# Fitting a nanobody to a bacterial beta-hydroxyacyl-ACP dehydratase

A tryptophan on a short helix is the landmark of this site, a broad aromatic side chain among hydrophobic surfaces and charged loops. It belongs to the target, a bacterial beta-hydroxyacyl-ACP dehydratase, and the binder is a 116-residue nanobody.

Target sequence: MGFTTKRTMWYELGDLERTGDSGLRAVAFVPADSPWFDGHFPGRPVLPGIAQLGMVLALISKATGTALFIRQVGRVRFKRVIPPGSHLTLYAEAKPGKAGQYLFRIEKGSDLVCSGNMTVAGKN

Starting nanobody: EVQLQASGGGLVQAGGSLRLSCAASRSLSDFIIGGWYRQAPGKQRELVASILNNGITNYPDSVKGRFAISRDNAENTVYLQMNSLKPEDTAVYYCNTLDADGRAFWGQGTQVTVSS

Computed backbone of the complex, before any changes:
Amino acid sequence: MGFTTKRTMWYELGDLERTGDSGLRAVAFVPADSPWFDGHFPGRPVLPGIAQLGMVLALISKATGTALFIRQVGRVRFKRVIPPGSHLTLYAEAKPGKAGQYLFRIEKGSDLVCSGNMTVAGKN
Amino acid sequence: EVQLQASGGGLVQAGGSLRLSCAASRSLSDFIIGGWYRQAPGKQRELVASILNNGITNYPDSVKGRFAISRDNAENTVYLQMNSLKPEDTAVYYCNTLDADGRAFWGQGTQVTVSS
């Protein structure tokens, strides 16, 4: 008996660009039918914090062309909930002279929804 | 092209334990997040557990403290340890993995039946 994989998008990333010497910016869309909202939560759908961290990691991975793991996160603040169908802007700023260390934030329109520090490393 | 093989389901008495496995056909390093979902007959599918590639986890309150998700990069496998099982945990359990391009890949379901 074989099994079938079914692809669905958990988010869509576009307009990836480098800003200044060390910044990364992209737009992201979280589809209303994303699996993140299945039972999370009835009557009050919200995007989990782990998905927000995952999108930031994905931004950095795509910008560097490298499969990456999170070594550390710190000072993470989840300021606002992210509902289904949200359009977001992701930012990551590499710390000068500190390989793999980023300051990140996520905005919805002009509102800050998430921020923190992330240290990443390549596959080993 | 990506295959996920879920296994480990079965019949168990209330209070018992099961461990589900989700073996990937490619290196787990290609994926950012692994997850487990469940769907009981006539119910909406619900997120049960998720894990980032650094080990950070997330659980809904209904399973927190009873279920534990883990990943083993050497075995290319995501696990769900289910303890203190209740009849309301009876469902088909599905695993998925998520990549940086925004794609989700799903395994087949494995049935868990918890008898009272």

All structures and effects here are computed rather than measured, with each effect coming from a comparison of predicted interfaces. Numbering is sequential along each chain, not by an antibody scheme.

The landmark is target W36. Mutations are always in the binder, and each variant is built on and compared with the current lead, initially the starting nanobody.

## I33->T and R103->D

Together, I33->T and R103->D score far below the start, with no reliable placement on the target. Binder I33, in CDR1, lay against target W36, while R103, in CDR3, sat near the like-charged target R7. Aspartate should relieve that repulsion, so the smaller, more polar threonine is the likelier culprit, though the pair cannot establish this.

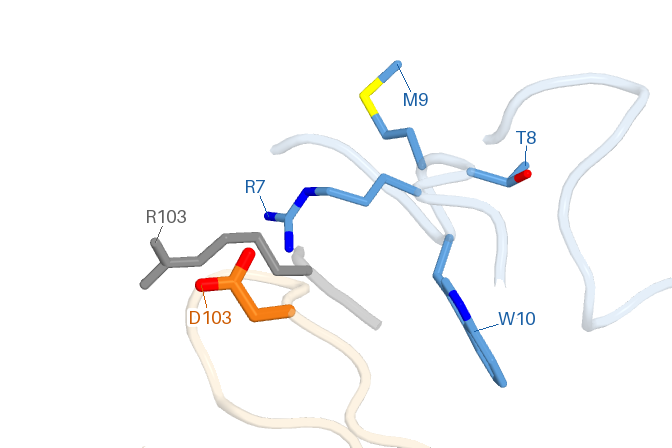
R103->D beside target R7, T8, M9 and W10, with the old side chain gray, the new one orange and target residues blue. The close-ups each come from a single predicted structure, whose polar contacts are dashed; some don't hold up in repeat predictions, and the text doesn't count them.

## L98->V

L98->V makes predicted binding much weaker, and no dependable pose emerges. This CDR3 leucine touches both W10 and W36 of the target. Valine is also hydrophobic but shorter and branched nearer the backbone, so it probably cannot span the two rings.

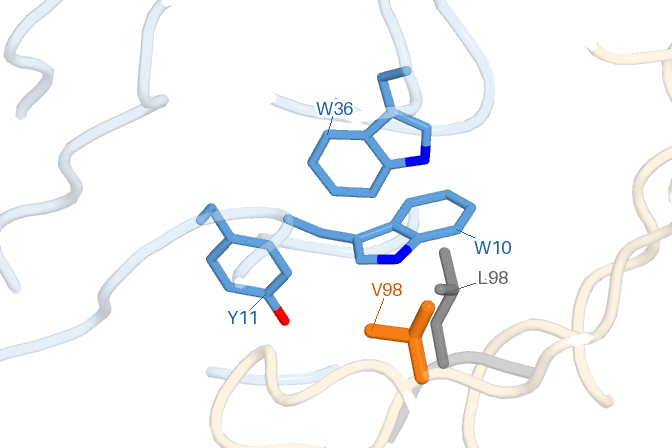
L98->V with target W10, Y11 and W36.

## N53->Y and A104->Q

The pair N53->Y and A104->Q is computed to be strongly unfavorable, leaving the docking uncertain. Binder N53, in CDR2, hydrogen-bonded to the backbone of target L68 and I70 and rested against F69. A104, in CDR3, paired backbones with target T8. Either larger side chain could disrupt such close approaches.

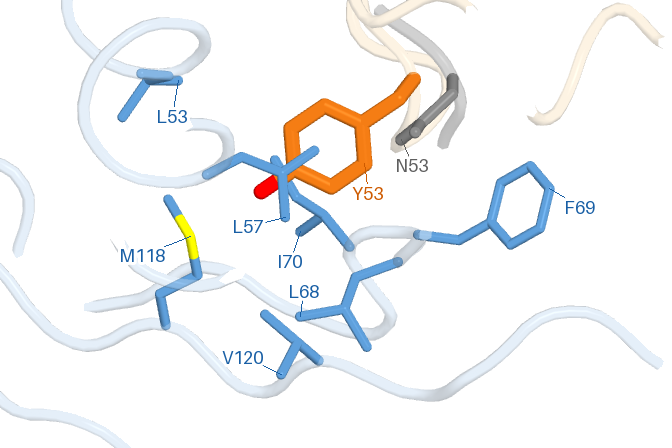
N53->Y, laid onto the earlier design's pose, near target L68, F69 and I70.

## S29->D and N54->G

With S29->D and N54->G, the variant scores above the start. In CDR1, serine touched target F69 and hydrogen-bonded to K123; aspartate keeps contact with K123, a suitable neighbor for a negative charge. In CDR2, glycine gives up most of asparagine's contact with target I70.

Nearby, binder N53 now meets target I70 backbone to backbone, and binder I56 reaches target I70 and V73, although binder L52 loses I70. Glycine's flexibility may let the loop settle, but neither mutation can claim the gain alone. Both enter the current lead.

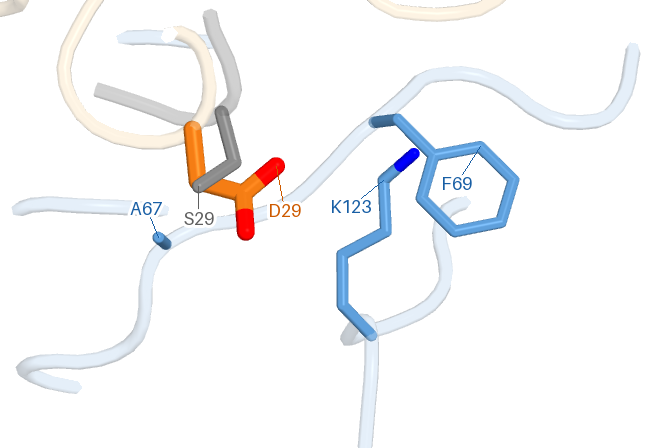
S29->D near target A67, F69 and K123.

## L52->F

Predicted binding is far weaker with L52->F, and the complex has no trustworthy arrangement. The CDR2 leucine sits against target I50 and L53. A rigid, larger ring may fit this hydrophobic patch poorly despite its similar chemistry.

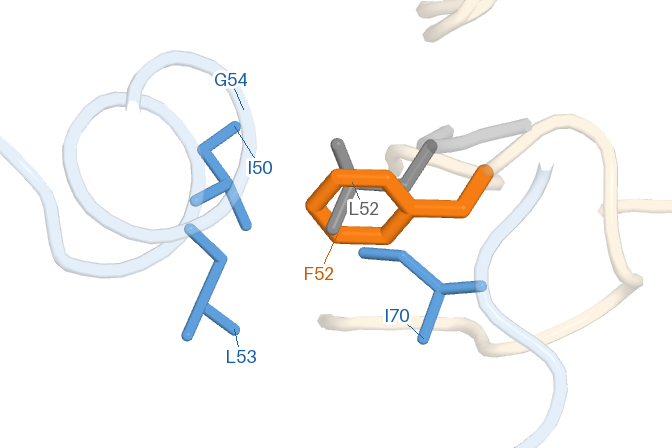
L52->F among target I50, L53, G54 and I70.

## N58->Y

N58->Y is computed to be favorable. Asparagine at this CDR2 position touched only target I50. Tyrosine keeps that contact and both leans on and hydrogen-bonds to target H40, while framework L47 gains contact with target W36. A ring with a polar tip seems well matched to this mixed surface, and Y58 joins the current lead.

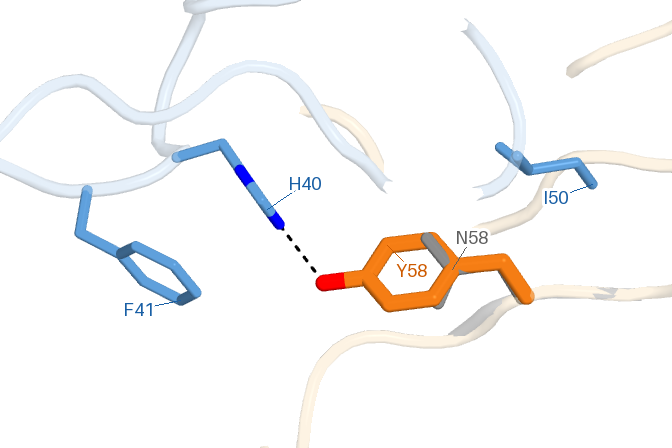
N58->Y with target H40, F41 and I50.

## L52->E

The L52->E variant falls far below the current lead and cannot be placed with confidence. Leucine's partners, target I50 and L53, offer nothing to compensate a charge, so burying glutamate there is probably costly.

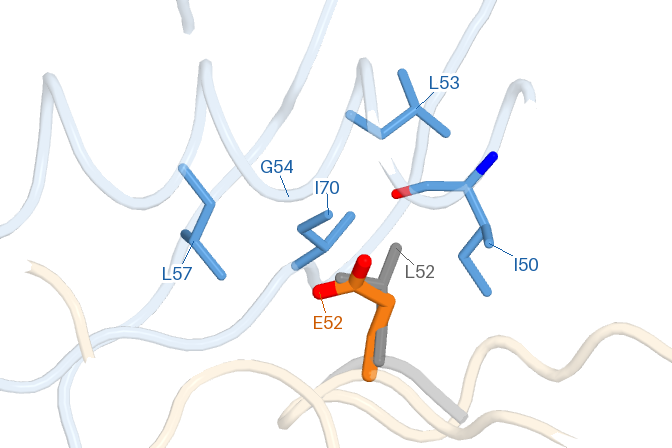
L52->E near target I50, L53, L57 and I70.

## R103->Y

R103->Y is computed to be about neutral. In the current lead the binder's arginine lies along target M9, and tyrosine does likewise. Losing the positive charge is apparently not enough to help, and R103 stays.

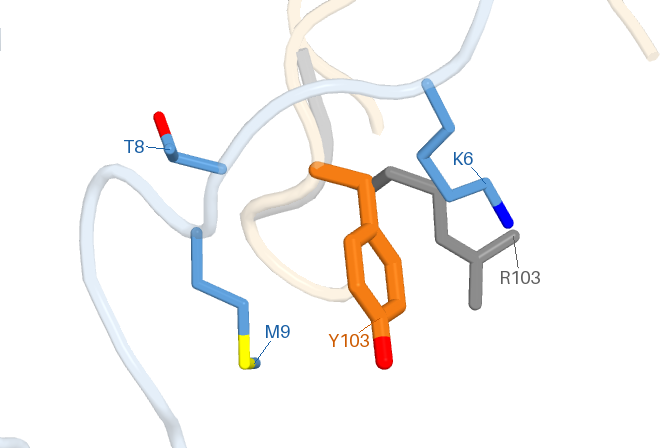
R103->Y beside target K6, T8 and M9.

## R103->E

Predicted binding is stronger with R103->E. Where arginine touched target M9, glutamate lies against target R7 and forms a salt bridge with it. Since tyrosine made no difference, the charge pairing is a plausible source of the gain.

Contacts also shift around target W10, which gains binder I32 and I33 and loses Y37 and N96. Binder L52 regains target I70. E103 is carried forward.

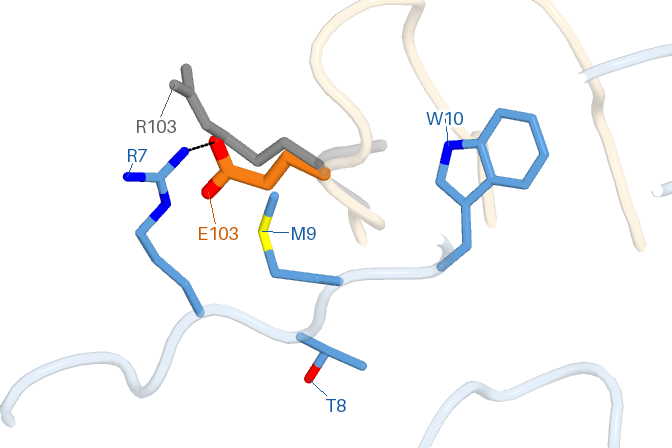
R103->E beside target R7, T8, M9 and W10.

## D29->I

D29->I scores below the current lead. By now the binder's aspartate forms a salt bridge with target K123, whereas isoleucine only grazes target A67. This suggests that the position is better spent on charge pairing than on hydrophobic bulk.

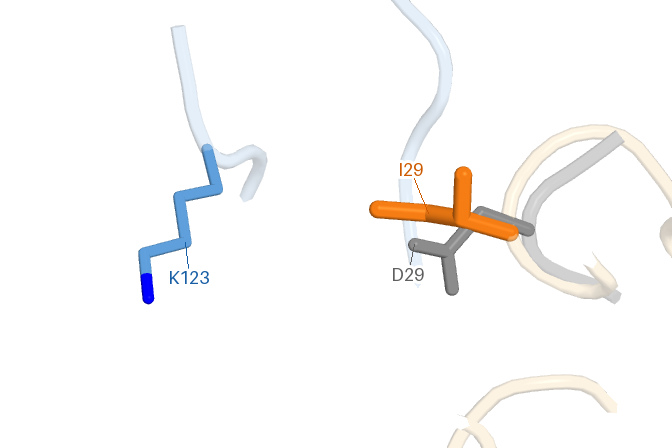
D29->I with target K123.

## E103->D

Shortening the acid with E103->D is computed to be unfavorable. Aspartate retains the salt bridge to target R7 but loses glutamate's close packing against it, and binder I32 and I33 leave target W10. Length therefore seems to matter along with charge.

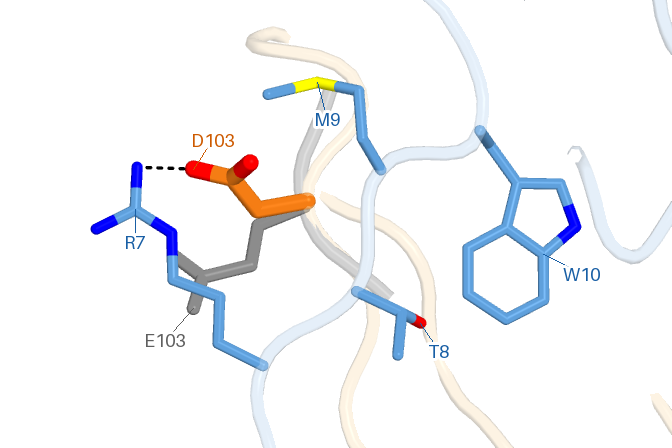
E103->D beside target R7, T8, M9 and W10.

## T57->S and Y58->L

Combining T57->S and Y58->L gives much weaker predicted binding. At binder position 57, in CDR2, either residue only skims target I50. Leucine at 58 keeps tyrosine's contacts with target P48 and I50 but loses H40, including the hydrogen bond. That loss is the more visible explanation, though serine may contribute.

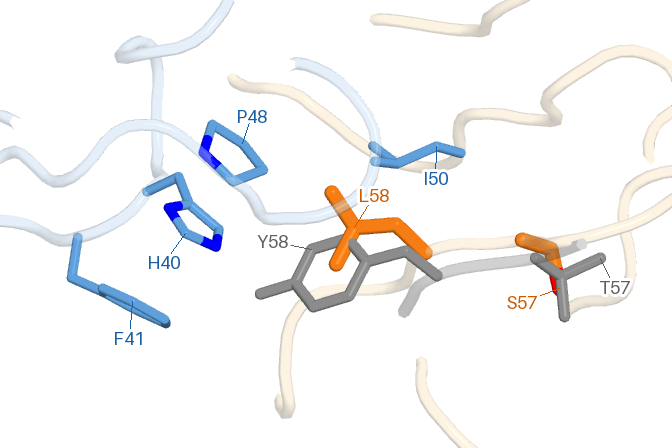
Y58->L and T57->S near target H40, F41, P48 and I50.

## I33->V and S50->M

The variant carrying I33->V and S50->M scores below the current lead. Binder I33 touched target W10 and W36, but valine holds no consistent contact. Methionine at CDR2 position 50 meets the same partners as serine, target W36 and I50, so its bulk adds no new ones. Lost tryptophan contact and crowding are both plausible causes.

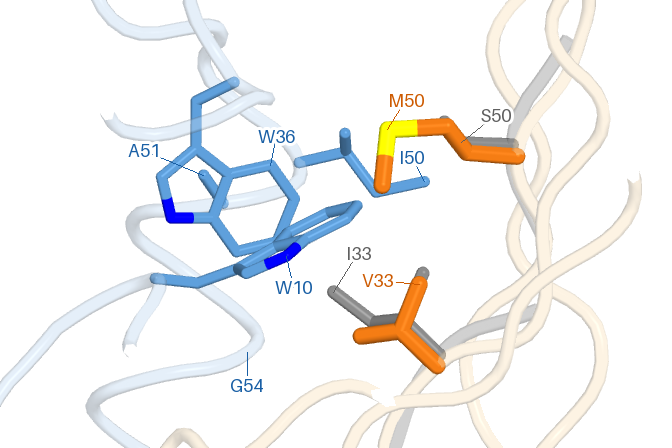
S50->M and I33->V around target W10, W36 and I50.

## I51->V and E103->Q

I51->V with E103->Q is computed to be unfavorable. Binder position 51, in CDR2, has only marginal contact with target I50 either way. Glutamine is glutamate's size but uncharged, and it trades the salt bridge with target R7 for contact with M9. This fits a need for charge, although the valine's effect is not separated out.

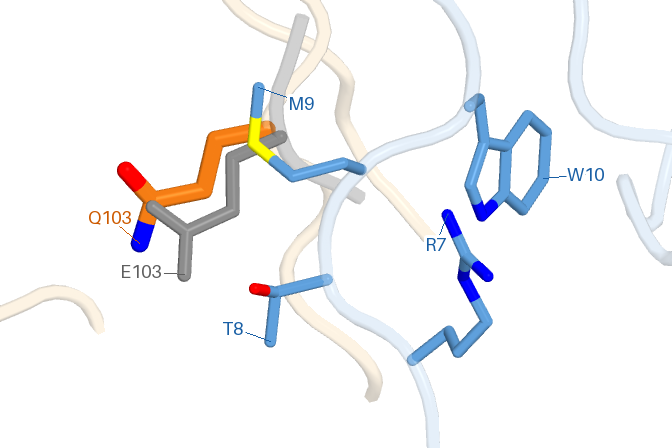
E103->Q beside target R7, T8, M9 and W10.

## N53->M

N53->M weakens predicted binding. The binder's asparagine hydrogen-bonded to the backbone of target L68, touched F69 and paired backbones with I70; methionine sustains none of this. A compact polar side chain appears to hold CDR2 against the edge of the target's strand.

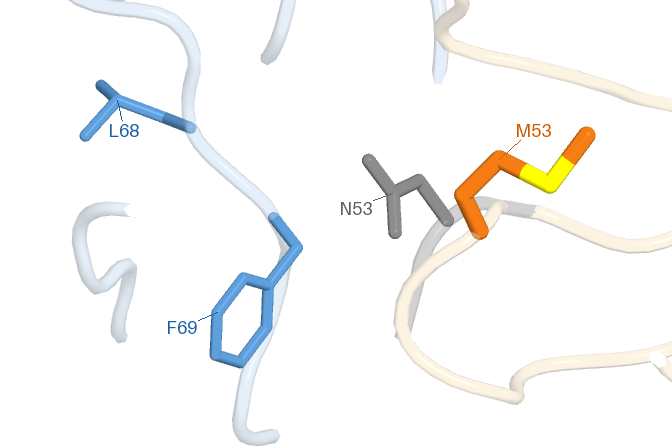
N53->M near target L68 and F69.

## L52->F and A100->D

L52->F together with A100->D scores far below the current lead. Phenylalanine keeps leucine's contacts with target I50, L53 and I70 and adds G54. In CDR3, aspartate preserves alanine's contacts with target Y11 and A58 and adds a hydrogen bond to S61.

Elsewhere, however, binder N53 loses its backbone bond to target I70, and binder I32 and I33 lose target A58 and W10, respectively. The ring may be prying the surfaces apart, in keeping with its earlier result alone. Extra contacts at a mutated residue need not mean a better interface.

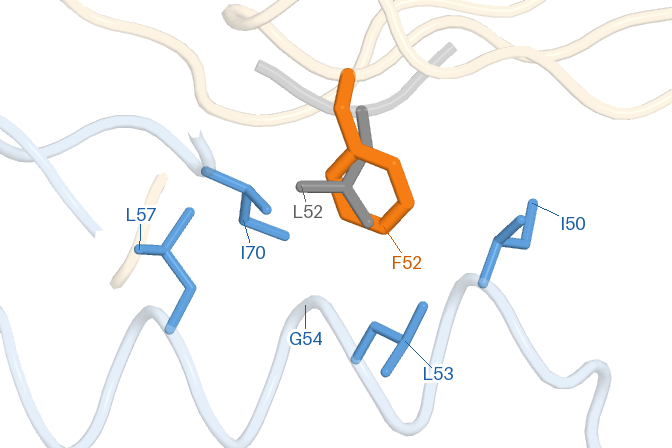
L52->F among target I50, L53, G54, L57 and I70.

## I51->L and L52->K

Predicted binding drops sharply with I51->L and L52->K, and no convincing pose remains. Binder I51 hardly met the target, whereas L52 nestled against target I50, L53 and I70. Lysine probably suffers in this nonpolar patch as glutamate did, though the change at 51 could add to the cost.

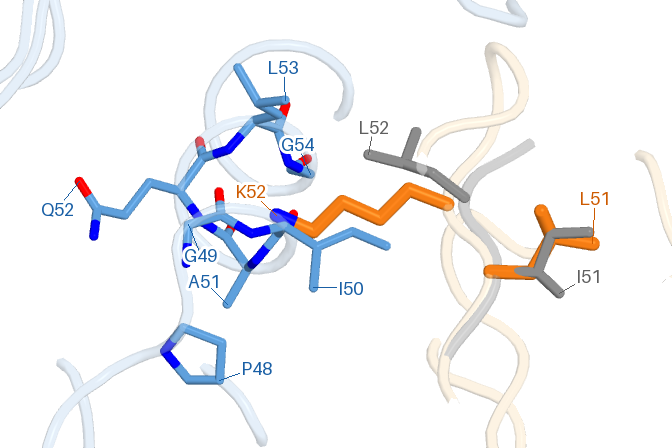
L52->K and I51->L, laid onto the earlier design's pose, near target P48, I50, L53 and G54.

## D29->N and S50->R

D29->N plus S50->R is computed to be highly unfavorable, with the binder's placement unresolved. Asparagine removes the charge that paired with target K123. Arginine puts a long, charged side chain where serine fitted against target W36 and I50. Either change could hurt.

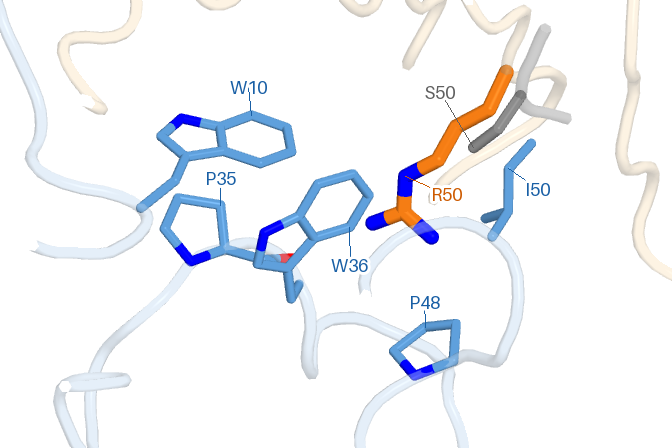
S50->R near target W10, P35, W36, P48 and I50.

## I51->F

I51->F scores far below the current lead. Both side chains only brush target I50, so direct contacts do not explain the drop. Binder I32 loses target W10 and A58, and I33 loses W10, perhaps because the ring disturbs the nanobody's own packing. Similar shifts around W10 accompany many unrelated mutations, however, so they are weak evidence of a cause.

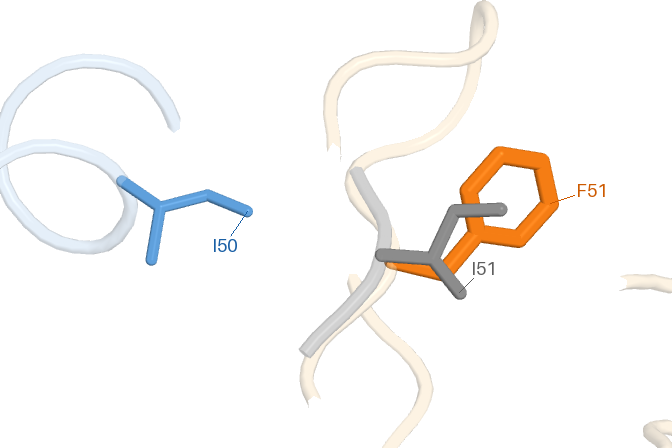
I51->F with target I50.

## What this target wants from a binder

The best design carries S29->D, N54->G, N58->Y and R103->E. It scores far above the start and has a confidently predicted interface.

Final nanobody: EVQLQASGGGLVQAGGSLRLSCAASRSLDDFIIGGWYRQAPGKQRELVASILNGGITYYPDSVKGRFAISRDNAENTVYLQMNSLKPEDTAVYYCNTLDADGEAFWGQGTQVTVSS

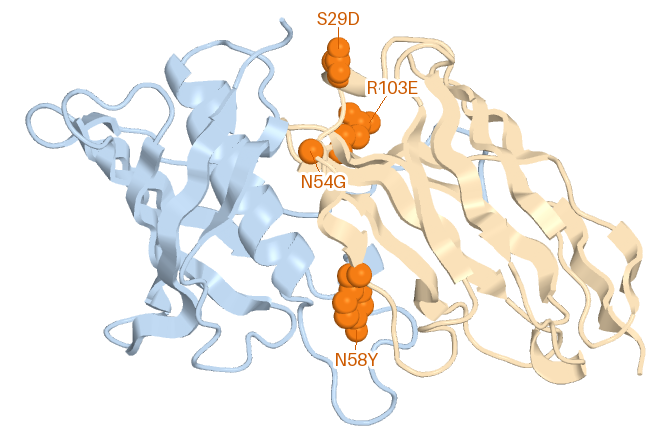
The whole final complex, with the target pale blue, the binder pale orange and side chains that differ from the start as orange spheres.

The predictions favor closely fitted aliphatic side chains at the center: binder I33 and L98 against target W10 and W36, and binder L52 against target I50, L53 and I70. Beside these they favor tyrosine at binder 58 to reach target H40, and asparagine at 53 for the target's backbone. Small residues at binder 50 and 54 belong to the best design, though neither position is tested alone.

At the rim, they favor acids facing the target's basic residues, with binder D29 at target K123 and the longer E103 at target R7. Further contacts are present but untested, including binder D101 with target K62, CDR3's backbone bonds to target T8, W10 and Y11, and framework Y37, R45 and L47 around target P35 to G39.

The predictions argue against charge at binder 52, aromatic bulk at 51 or 52, shorter side chains facing the tryptophans, and giving up the polar contacts at 29, 53, 58 and 103.